# Reading an antibody interface, one design at a time

The target was a DUF721 domain-containing protein from a Bacteroidota bacterium, and the binder was an antibody Fv. All structures and outcomes described here came from model predictions rather than experiments. Residues are numbered sequentially along each chain, not by an antibody numbering scheme.

Target sequence: MMKRSNDRHMSEAVKEMLRNLGLEQKLLQVKLINSWEKVMGKTVANRTTDLLVSDKKLFVSLSSASLRQELFSVRNEICEKLNQEVGEDVISEVIFR

Starting design: VH: EVQLVESGGGLVQPGGSLRLSCAASGFTISNQHLHWVRQAPGKGLEWVGWINAEVGGTDYADSVKGRFTISADTSKNTAYLQMNSLRAEDTAVYYCARDDVYIDYWGQGTLVTVSS VL: DIQMTQSPSSLSASVGDRVTITCRASQDIYKYLAWYQQKPGKAPKLLIYSASNLASGVPSRFSGSGSGTDFTLTISSLQPEDFATYYCQQYFNTPWTFGQGTKVEIK

Predicted structure:
Amino acid sequence: MMKRSNDRHMSEAVKEMLRNLGLEQKLLQVKLINSWEKVMGKTVANRTTDLLVSDKKLFVSLSSASLRQELFSVRNEICEKLNQEVGEDVISEVIFR
Amino acid sequence: EVQLVESGGGLVQPGGSLRLSCAASGFTISNQHLHWVRQAPGKGLEWVGWINAEVGGTDYADSVKGRFTISADTSKNTAYLQMNSLRAEDTAVYYCARDDVYIDYWGQGTLVTVSS
Amino acid sequence: DIQMTQSPSSLSASVGDRVTITCRASQDIYKYLAWYQQKPGKAPKLLIYSASNLASGVPSRFSGSGSGTDFTLTISSLQPEDFATYYCQQYFNTPWTFGQGTKVEIK
Repeated sequence: MMKRSNDRHMSEAVKEMLRNLGLEQKLLQVKLINSWEKVMGKTVANRTTDLLVSDKKLFVSLSSASLRQELFSVRNEICEKLNQEVGEDVISEVIFR
Repeated sequence: EVQLVESGGGLVQPGGSLRLSCAASGFTISNQHLHWVRQAPGKGLEWVGWINAEVGGTDYADSVKGRFTISADTSKNTAYLQMNSLRAEDTAVYYCARDDVYIDYWGQGTLVTVSS
Repeated sequence: DIQMTQSPSSLSASVGDRVTITCRASQDIYKYLAWYQQKPGKAPKLLIYSASNLASGVPSRFSGSGSGTDFTLTISSLQPEDFATYYCQQYFNTPWTFGQGTKVEIK
């Protein structure tokens, strides 16, 4: 009977750990989004209409087609700088839409 | 054809006020940012400020904050630069410029002279 | 504020010469750099945007390169109408700032 009690405690501890990891990932995503203006400057921030992190991708909506073309050419540099600002590898890719 | 026509420049004494106009044609300012950039005689270009005509957001260079105000009247397709507490160092040609991320069109400028 | 430093302040050249002007930003501005040409008594005219993209109607003898902090404008074969003052300008963050200008004069 002691084995079953230990198994339940292990399962509950694993569930709480997974919940905490999920909360940490969401907090890191928020930190990354809040870093957008600092990293990209006010010119880009003033033309950004939406930011969303999903599946380690940052989706960026812009009000300017010409700005979208410019940022696409440096999208890997943007990804690196955003992760550096947060201090963690939160995203692997930046997607412009 | 895209055009920006500045007007309202002239001679004014220190401490005085002046309002510049920038009349736009060939595009609608409500979809654009408009800039004021000035050039003192024989000197380089200095950014003064900008307006997002759609939402009315503005920003200014430190040298003019609190003295200059940028506004827009989208029904007249016109931006304005209100200059108060003018100083001799404000003497310059003032350009209006269009921005869709980067400045792509400039007006011909209007001269403001601040002198006793 | 982001400071833009142009070099040289002036140069003398002959028609047909290759001309190179440099611009250095005090911090990383990615490719958010434009080049303008200004003739006496005239408004500036856009030549290059995004460091290397040629503006519409600008002759192909003009080219731009660079990213980050170091940028170059090149005129491959100088023409009589190219004698003017050239300005770089960063549009990464406010206040927008210009280089001090480079005057290109006939030799």

The starting design sat against a mostly helical surface. Its light chain CDR-L3 ran along target residues Met40 to Thr43, including the loop residue Gly41, and made several hydrogen bonds involving backbone atoms. Nearby, light Tyr30 rested against target Lys81, and light Tyr32 against target Val44 and Leu71.

On the heavy side, His33 met target Arg47, Trp50 met target Asn46, and Val101 met target Leu67. Salt bridges joined heavy Asp59 to target Lys42, heavy Asp99 to target Arg47, and light Asp28 to target Lys81.

## 1. Heavy H33Y, heavy V101L and light Y30F

Together, heavy H33Y, heavy V101L and light Y30F were predicted to be beneficial. At heavy position 33, in CDR-H1, tyrosine gave up the histidine's hydrogen bond to target Arg47 but still lay against that residue. In CDR-H3, the longer heavy Leu101 kept the contact with target Leu67 and also reached Arg47 and Ser66.

In CDR-L1, light Phe30 lacked the hydroxyl that had bonded to the backbone of target Val39. Its ring stayed against target Lys81 and picked up Met40, Val74 and Glu77. Elsewhere, light Asn93 gained contact with target Lys42, while light Tyr91 lost a hydrogen bond to target Glu70.

Broader packing plausibly outweighed the lost hydrogen bonds, although no single substitution could be credited. All three were carried forward in the best design so far.

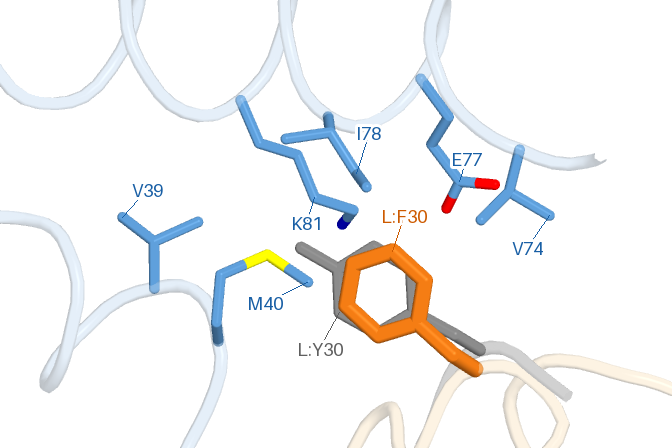
Light Y30F near target Val39, Met40, Val74, Glu77, Ile78 and Lys81, with the old side chain in gray, the new one in orange and the target residues in blue. Each close-up shows one of several predicted models, with close polar atoms joined by dashes; the text counts only contacts that most of the models share.

## 2. Heavy Y33M, light D28G and light S50P

The combination of heavy Y33M, light D28G and light S50P ranked worse than the best design so far. Heavy Met33 only grazed target Arg47, where the tyrosine had made solid contact. Light Gly28, in CDR-L1, removed the salt bridge to target Lys81, though it also removed a like-charge approach to target Glu77. Light Pro50, in CDR-L2, still touched target Glu70 but could not supply the serine's hydrogen bond.

Each position gave something up, so the cost could not be assigned to any one of them. None of the substitutions was kept.

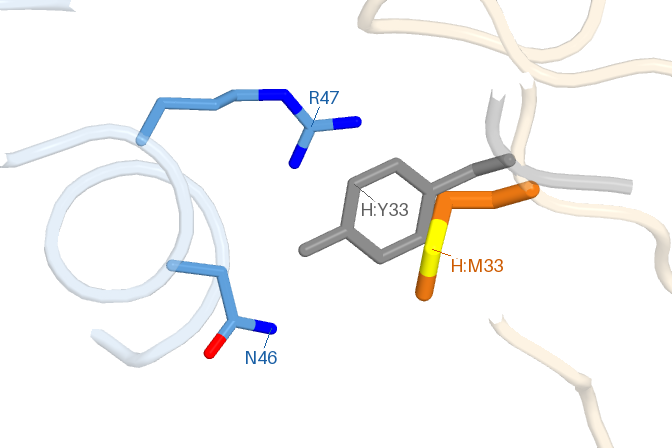
Heavy Y33M beside target Asn46 and Arg47.

## 3. Heavy G57R

With heavy G57R, predicted binding was essentially unchanged. The CDR-H2 glycine had made no lasting contact, whereas the arginine reached target Asn46 and formed a hydrogen bond. A bond from a long, flexible side chain may barely repay the cost of ordering it and displacing water. The glycine was retained.

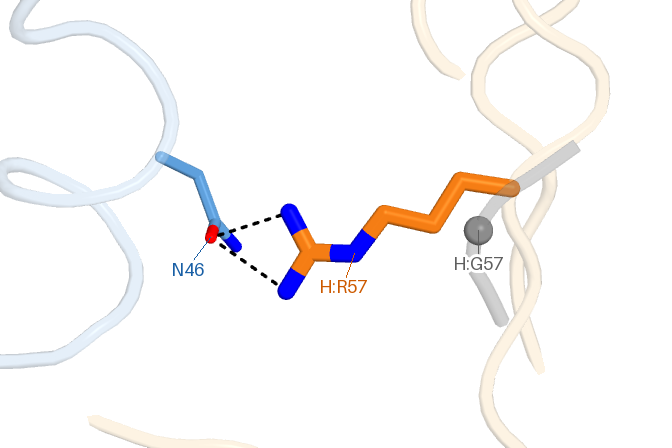
Heavy G57R with target Asn46.

## 4. Heavy N31D

Heavy N31D was predicted to be neutral. Neither asparagine nor aspartate at this CDR-H1 position engaged the target consistently. The added negative charge apparently had no partner within reach, and the substitution was not adopted.

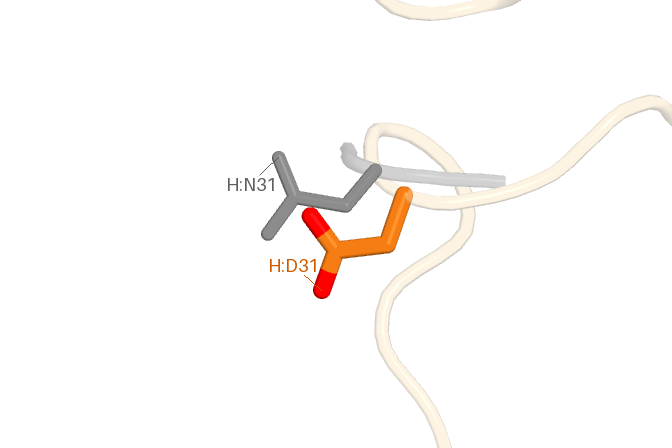
Heavy N31D, with no target residue near enough to be drawn.

## 5. Heavy D100E

The design carrying heavy D100E ranked about the same as the best design so far. In CDR-H3, the aspartate had only brushed target Ser66, and the longer glutamate only brushed target Arg47, forming no salt bridge. Light Phe30 gained a contact with target Ile78, without evident benefit. Heavy Asp100 stayed.

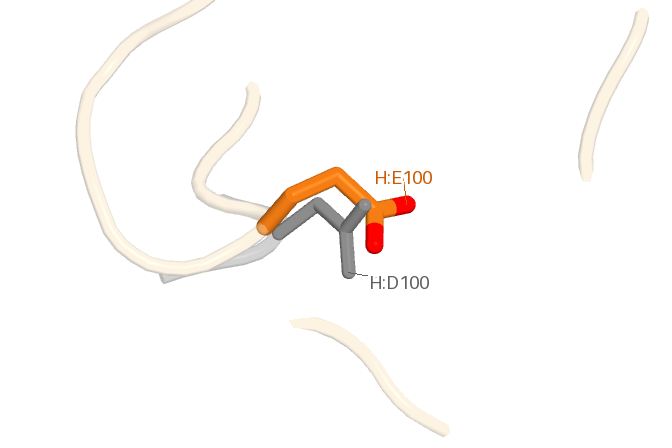
Heavy D100E, which had no target residue within drawing distance.

## 6. Heavy L101G, light N93D and light T94S

Predicted binding was reduced when heavy L101G, light N93D and light T94S were combined. Heavy Leu101 had rested against target Arg47, Ser66 and Leu67, while glycine left only faint contact with target Thr43 and Arg47.

In CDR-L3, light Asp93 preserved the hydrogen bond to the backbone of target Lys42, but its packing shifted from that residue to Gly41. Light Ser94 touched target Lys42 without the threonine's hydrogen bond. Light Trp96 gained packing against target Lys42 and Thr43, and light Phe92 lost a backbone hydrogen bond to Thr43.

Either the space left by the leucine or the rearranged CDR-L3 could have been responsible. The set was discarded.

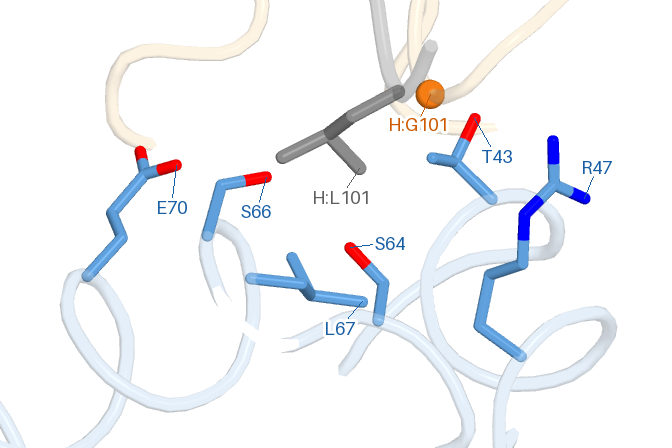
Heavy L101G among target Thr43, Arg47, Ser64, Ser66, Leu67 and Glu70.

## 7. Light S50K and light N93I

The design with light S50K and light N93I was predicted to bind far worse. Previously, light Ser50 had hydrogen-bonded to target Glu70, and light Asn93 to the backbone of target Lys42. The variant could not be placed reliably on the target, so its new contacts were unknown.

Lysine might seem a natural partner for glutamate, but this design could not test that pairing separately, because isoleucine simultaneously removed a hydrogen-bonding side chain. Neither substitution was kept.

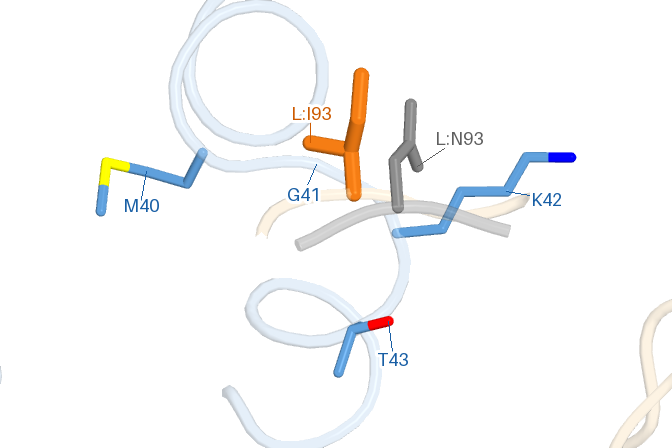
Light N93I beside target Met40, Gly41, Lys42 and Thr43.

## 8. Light N93L

On its own, light N93L was computed to be strongly unfavorable. Again, no trustworthy binding arrangement emerged. Leucine is close to asparagine in size but cannot reproduce its side-chain hydrogen bond to the backbone of target Lys42.

The inference was that this position needed a polar group. That also fitted the isoleucine result, and the aspartate design, which kept both the bond and a defined pose. Light Asn93 was retained.

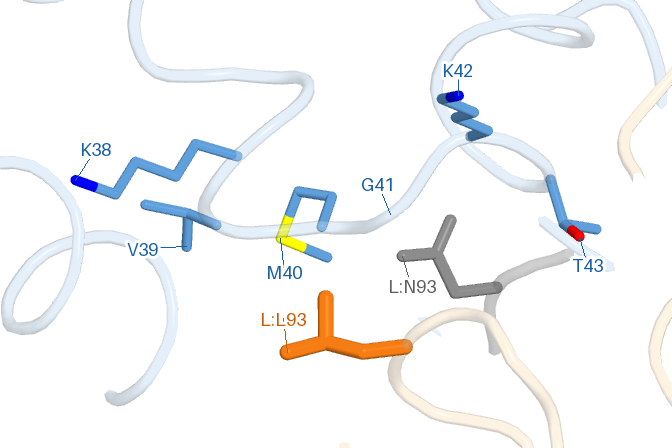
Light N93L alongside the target segment from Lys38 to Thr43.

## 9. Heavy I103L

Heavy I103L left predicted binding about where it had been. Neither isomer at this CDR-H3 position made persistent contact with the target. Light Phe30 lost its contact with target Met40, at no apparent cost. The substitution was not carried forward.

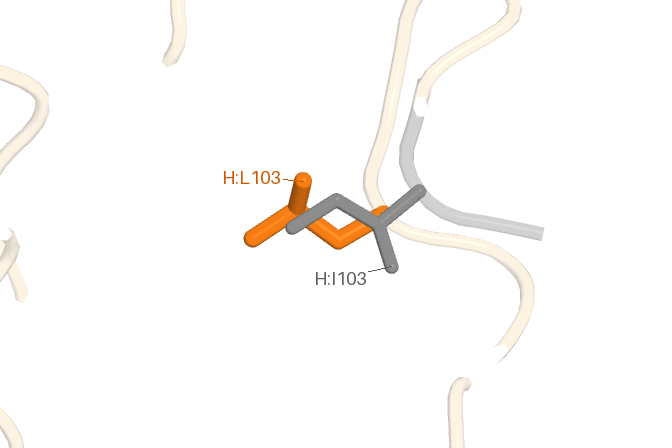
Heavy I103L, too far from the target for any of its residues to be drawn.

## 10. Light Y32F

Light Y32F was predicted to be strongly beneficial. In the best design so far, this CDR-L1 tyrosine had lain against target Val44, Leu67 and Glu70. Phenylalanine kept Val44 and Leu67 and exchanged Glu70 for Leu71, leaving it with wholly hydrophobic partners.

The tyrosine hydroxyl had made no hydrogen bond to the target. Burying an unpaired polar group is costly, so removing it probably let the ring suit this nonpolar patch better. Because the substitution was made alone, the gain could be attributed to it, and this became the best design so far.

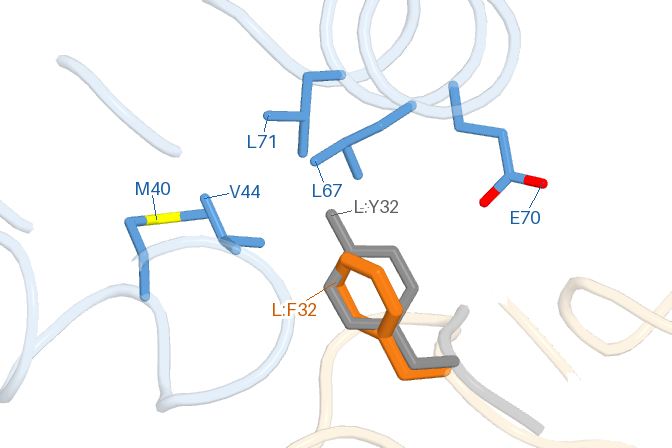
Light Y32F among target Met40, Val44, Leu67, Glu70 and Leu71.

## 11. Heavy Y33N

Heavy Y33N was computed to be neutral. The smaller asparagine made only slight contact with target Arg47, against which the tyrosine had rested. Light Phe30 gained target Ile78, and light Trp96 lost its hydrogen bond to target Thr43.

An aromatic ring therefore seemed dispensable here, which also cautioned against blaming heavy Met33 alone in design 2. The tyrosine remained in place.

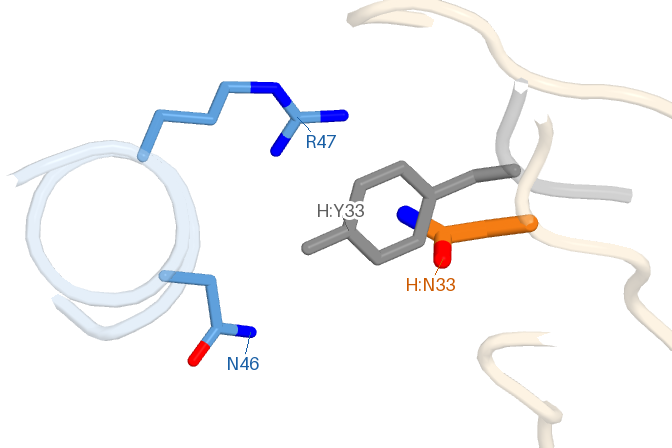
Heavy Y33N next to target Asn46 and Arg47.

## 12. Heavy L101Q

With heavy L101Q, the design ranked level with the best design so far. Glutamine kept the leucine's contact with target Leu67, and replaced its packing against target Arg47 and Ser66 with hydrogen bonds to Ser64 and Ser66. Light Trp96 again lost its bond to target Thr43.

This partly polar surface appeared to accept either packing or hydrogen bonding from a side chain long enough to reach it. The leucine was kept.

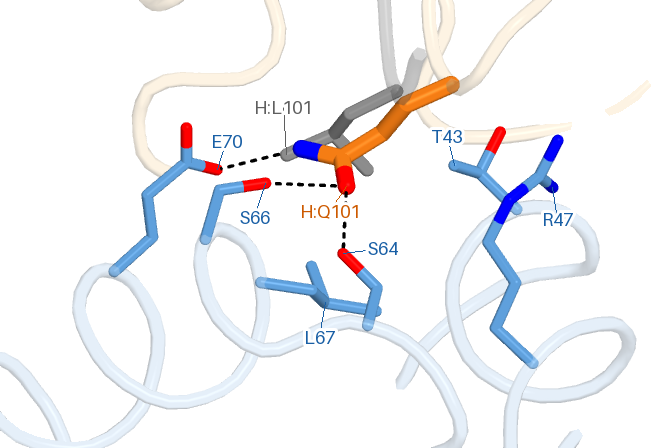
Heavy L101Q with target Thr43, Arg47, Ser64, Ser66, Leu67 and Glu70.

## 13. Light Y49F and light F92W

Pairing light Y49F with light F92W greatly reduced predicted binding. Light position 49, in the framework, only skimmed target Glu70 with either ring. In CDR-L3, light Trp92 kept the phenylalanine's contacts with target Met40, Gly41 and Thr43 and added Val44, but lost the backbone-to-backbone hydrogen bond with Lys42. Light Phe30 also lost target Met40.

The bulkier indole may have distorted a close backbone fit. However, these modest contact changes did not fully explain so large a drop, and the framework substitution could not be cleared. Both were dropped.

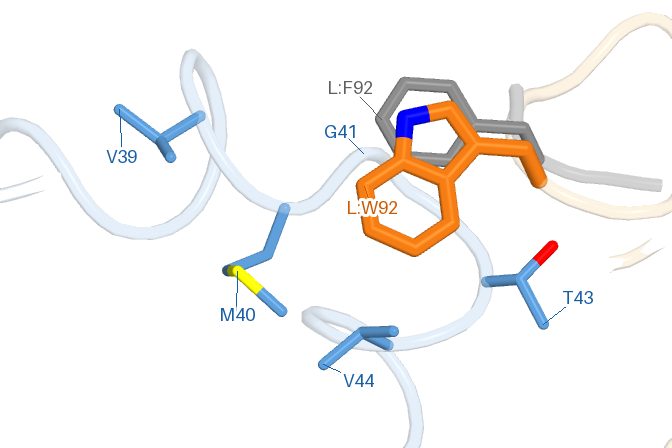
Light F92W against target Val39, Met40, Gly41, Thr43 and Val44.

## 14. Heavy D100W, light F30S and light F92M

Heavy D100W, light F30S and light F92M together ranked far worse. The variant had no dependable pose, so only the former contacts could be read. Heavy Asp100 had been marginally in touch with target Ser64 and Ser66. Light Phe30 had met target Met40 and Lys81, and light Phe92 had covered target Met40 and Gly41 while its backbone bonded to Lys42 and Thr43.

Removing both rings around target Met40 may have dismantled a hydrophobic cluster, and the large tryptophan may have added crowding. None of these substitutions was carried forward.

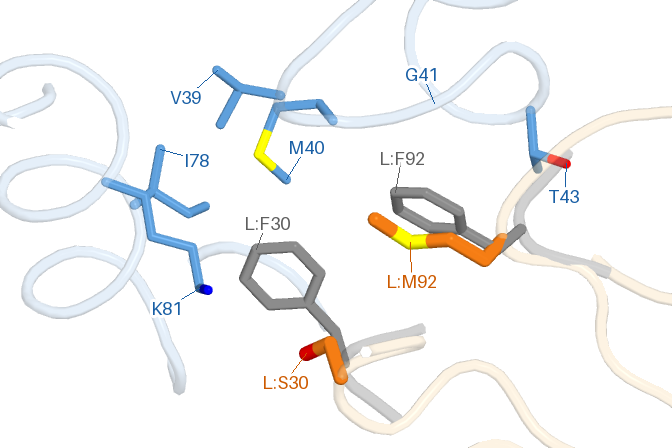
Light F92M and F30S laid onto the earlier design's pose, with target Val39, Met40, Gly41, Thr43, Ile78 and Lys81.

## 15. Light S50N and light T94D

The design with light S50N and light T94D was predicted to bind better. Light Asn50 lay against target Glu70 in place of the serine's hydrogen bond. Light Thr94 had scarcely reached target Lys42, whereas aspartate both pressed against it and formed a salt bridge.

The new charge pair was an appealing explanation, but neither substitution was tested alone. Both were carried forward.

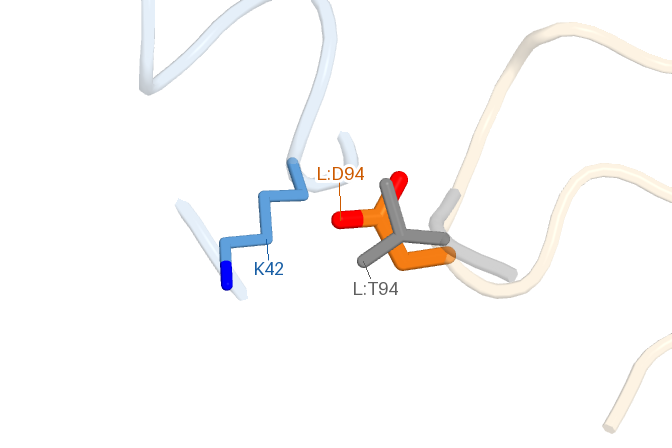
Light T94D with target Lys42.

## The resulting design

Design 15 was the best overall. It ranked far better than the start and had a confidently predicted interface. It carried heavy H33Y and V101L, together with light Y30F, Y32F, S50N and T94D.

Final design: VH: EVQLVESGGGLVQPGGSLRLSCAASGFTISNQYLHWVRQAPGKGLEWVGWINAEVGGTDYADSVKGRFTISADTSKNTAYLQMNSLRAEDTAVYYCARDDLYIDYWGQGTLVTVSS VL: DIQMTQSPSSLSASVGDRVTITCRASQDIFKFLAWYQQKPGKAPKLLIYNASNLASGVPSRFSGSGSGTDFTLTISSLQPEDFATYYCQQYFNDPWTFGQGTKVEIK

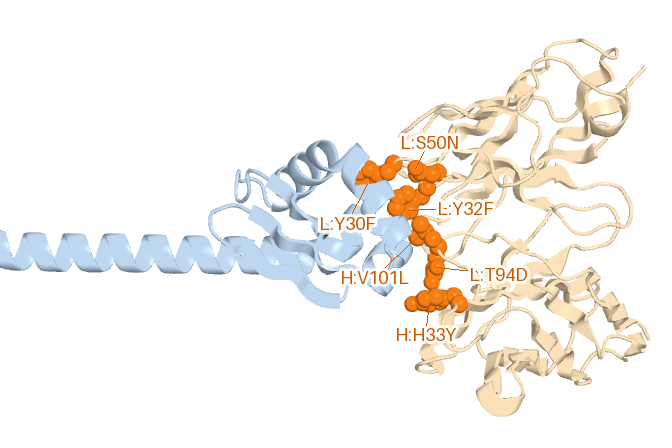
The whole final complex, with the target in pale blue, the binder in pale orange and the side chains that differ from the start as orange spheres.

## What this target wants from a binder

The predictions favored nonpolar rings on the target's hydrophobic surface. The clearest case was light Phe32 against target Val44, Leu67 and Leu71. Light Phe30 and Phe92 flanked target Met40, although their individual contributions were never isolated.

They also favored a close polar fit between CDR-L3 and target Lys42 and Thr43, using the backbone of light Tyr91 and Phe92 and a hydrogen-bonding side chain at light Asn93. Acidic residues complemented the target's basic ones: heavy Asp59 and light Asp94 at Lys42, heavy Asp99 at Arg47, and light Asp28 at Lys81. Heavy position 101 accepted leucine or glutamine, heavy position 33 accepted tyrosine or asparagine, and a small polar residue at light position 50 was compatible with target Glu70.

The predictions argued most directly against an aliphatic side chain at light position 93 and a hydroxyl on the ring at light position 32. Replacing light Phe92 or stripping heavy position 101 to glycine looked risky, though that evidence came only from combinations. The substitutions tried at the peripheral heavy positions 31, 57, 100 and 103 offered no predicted gain.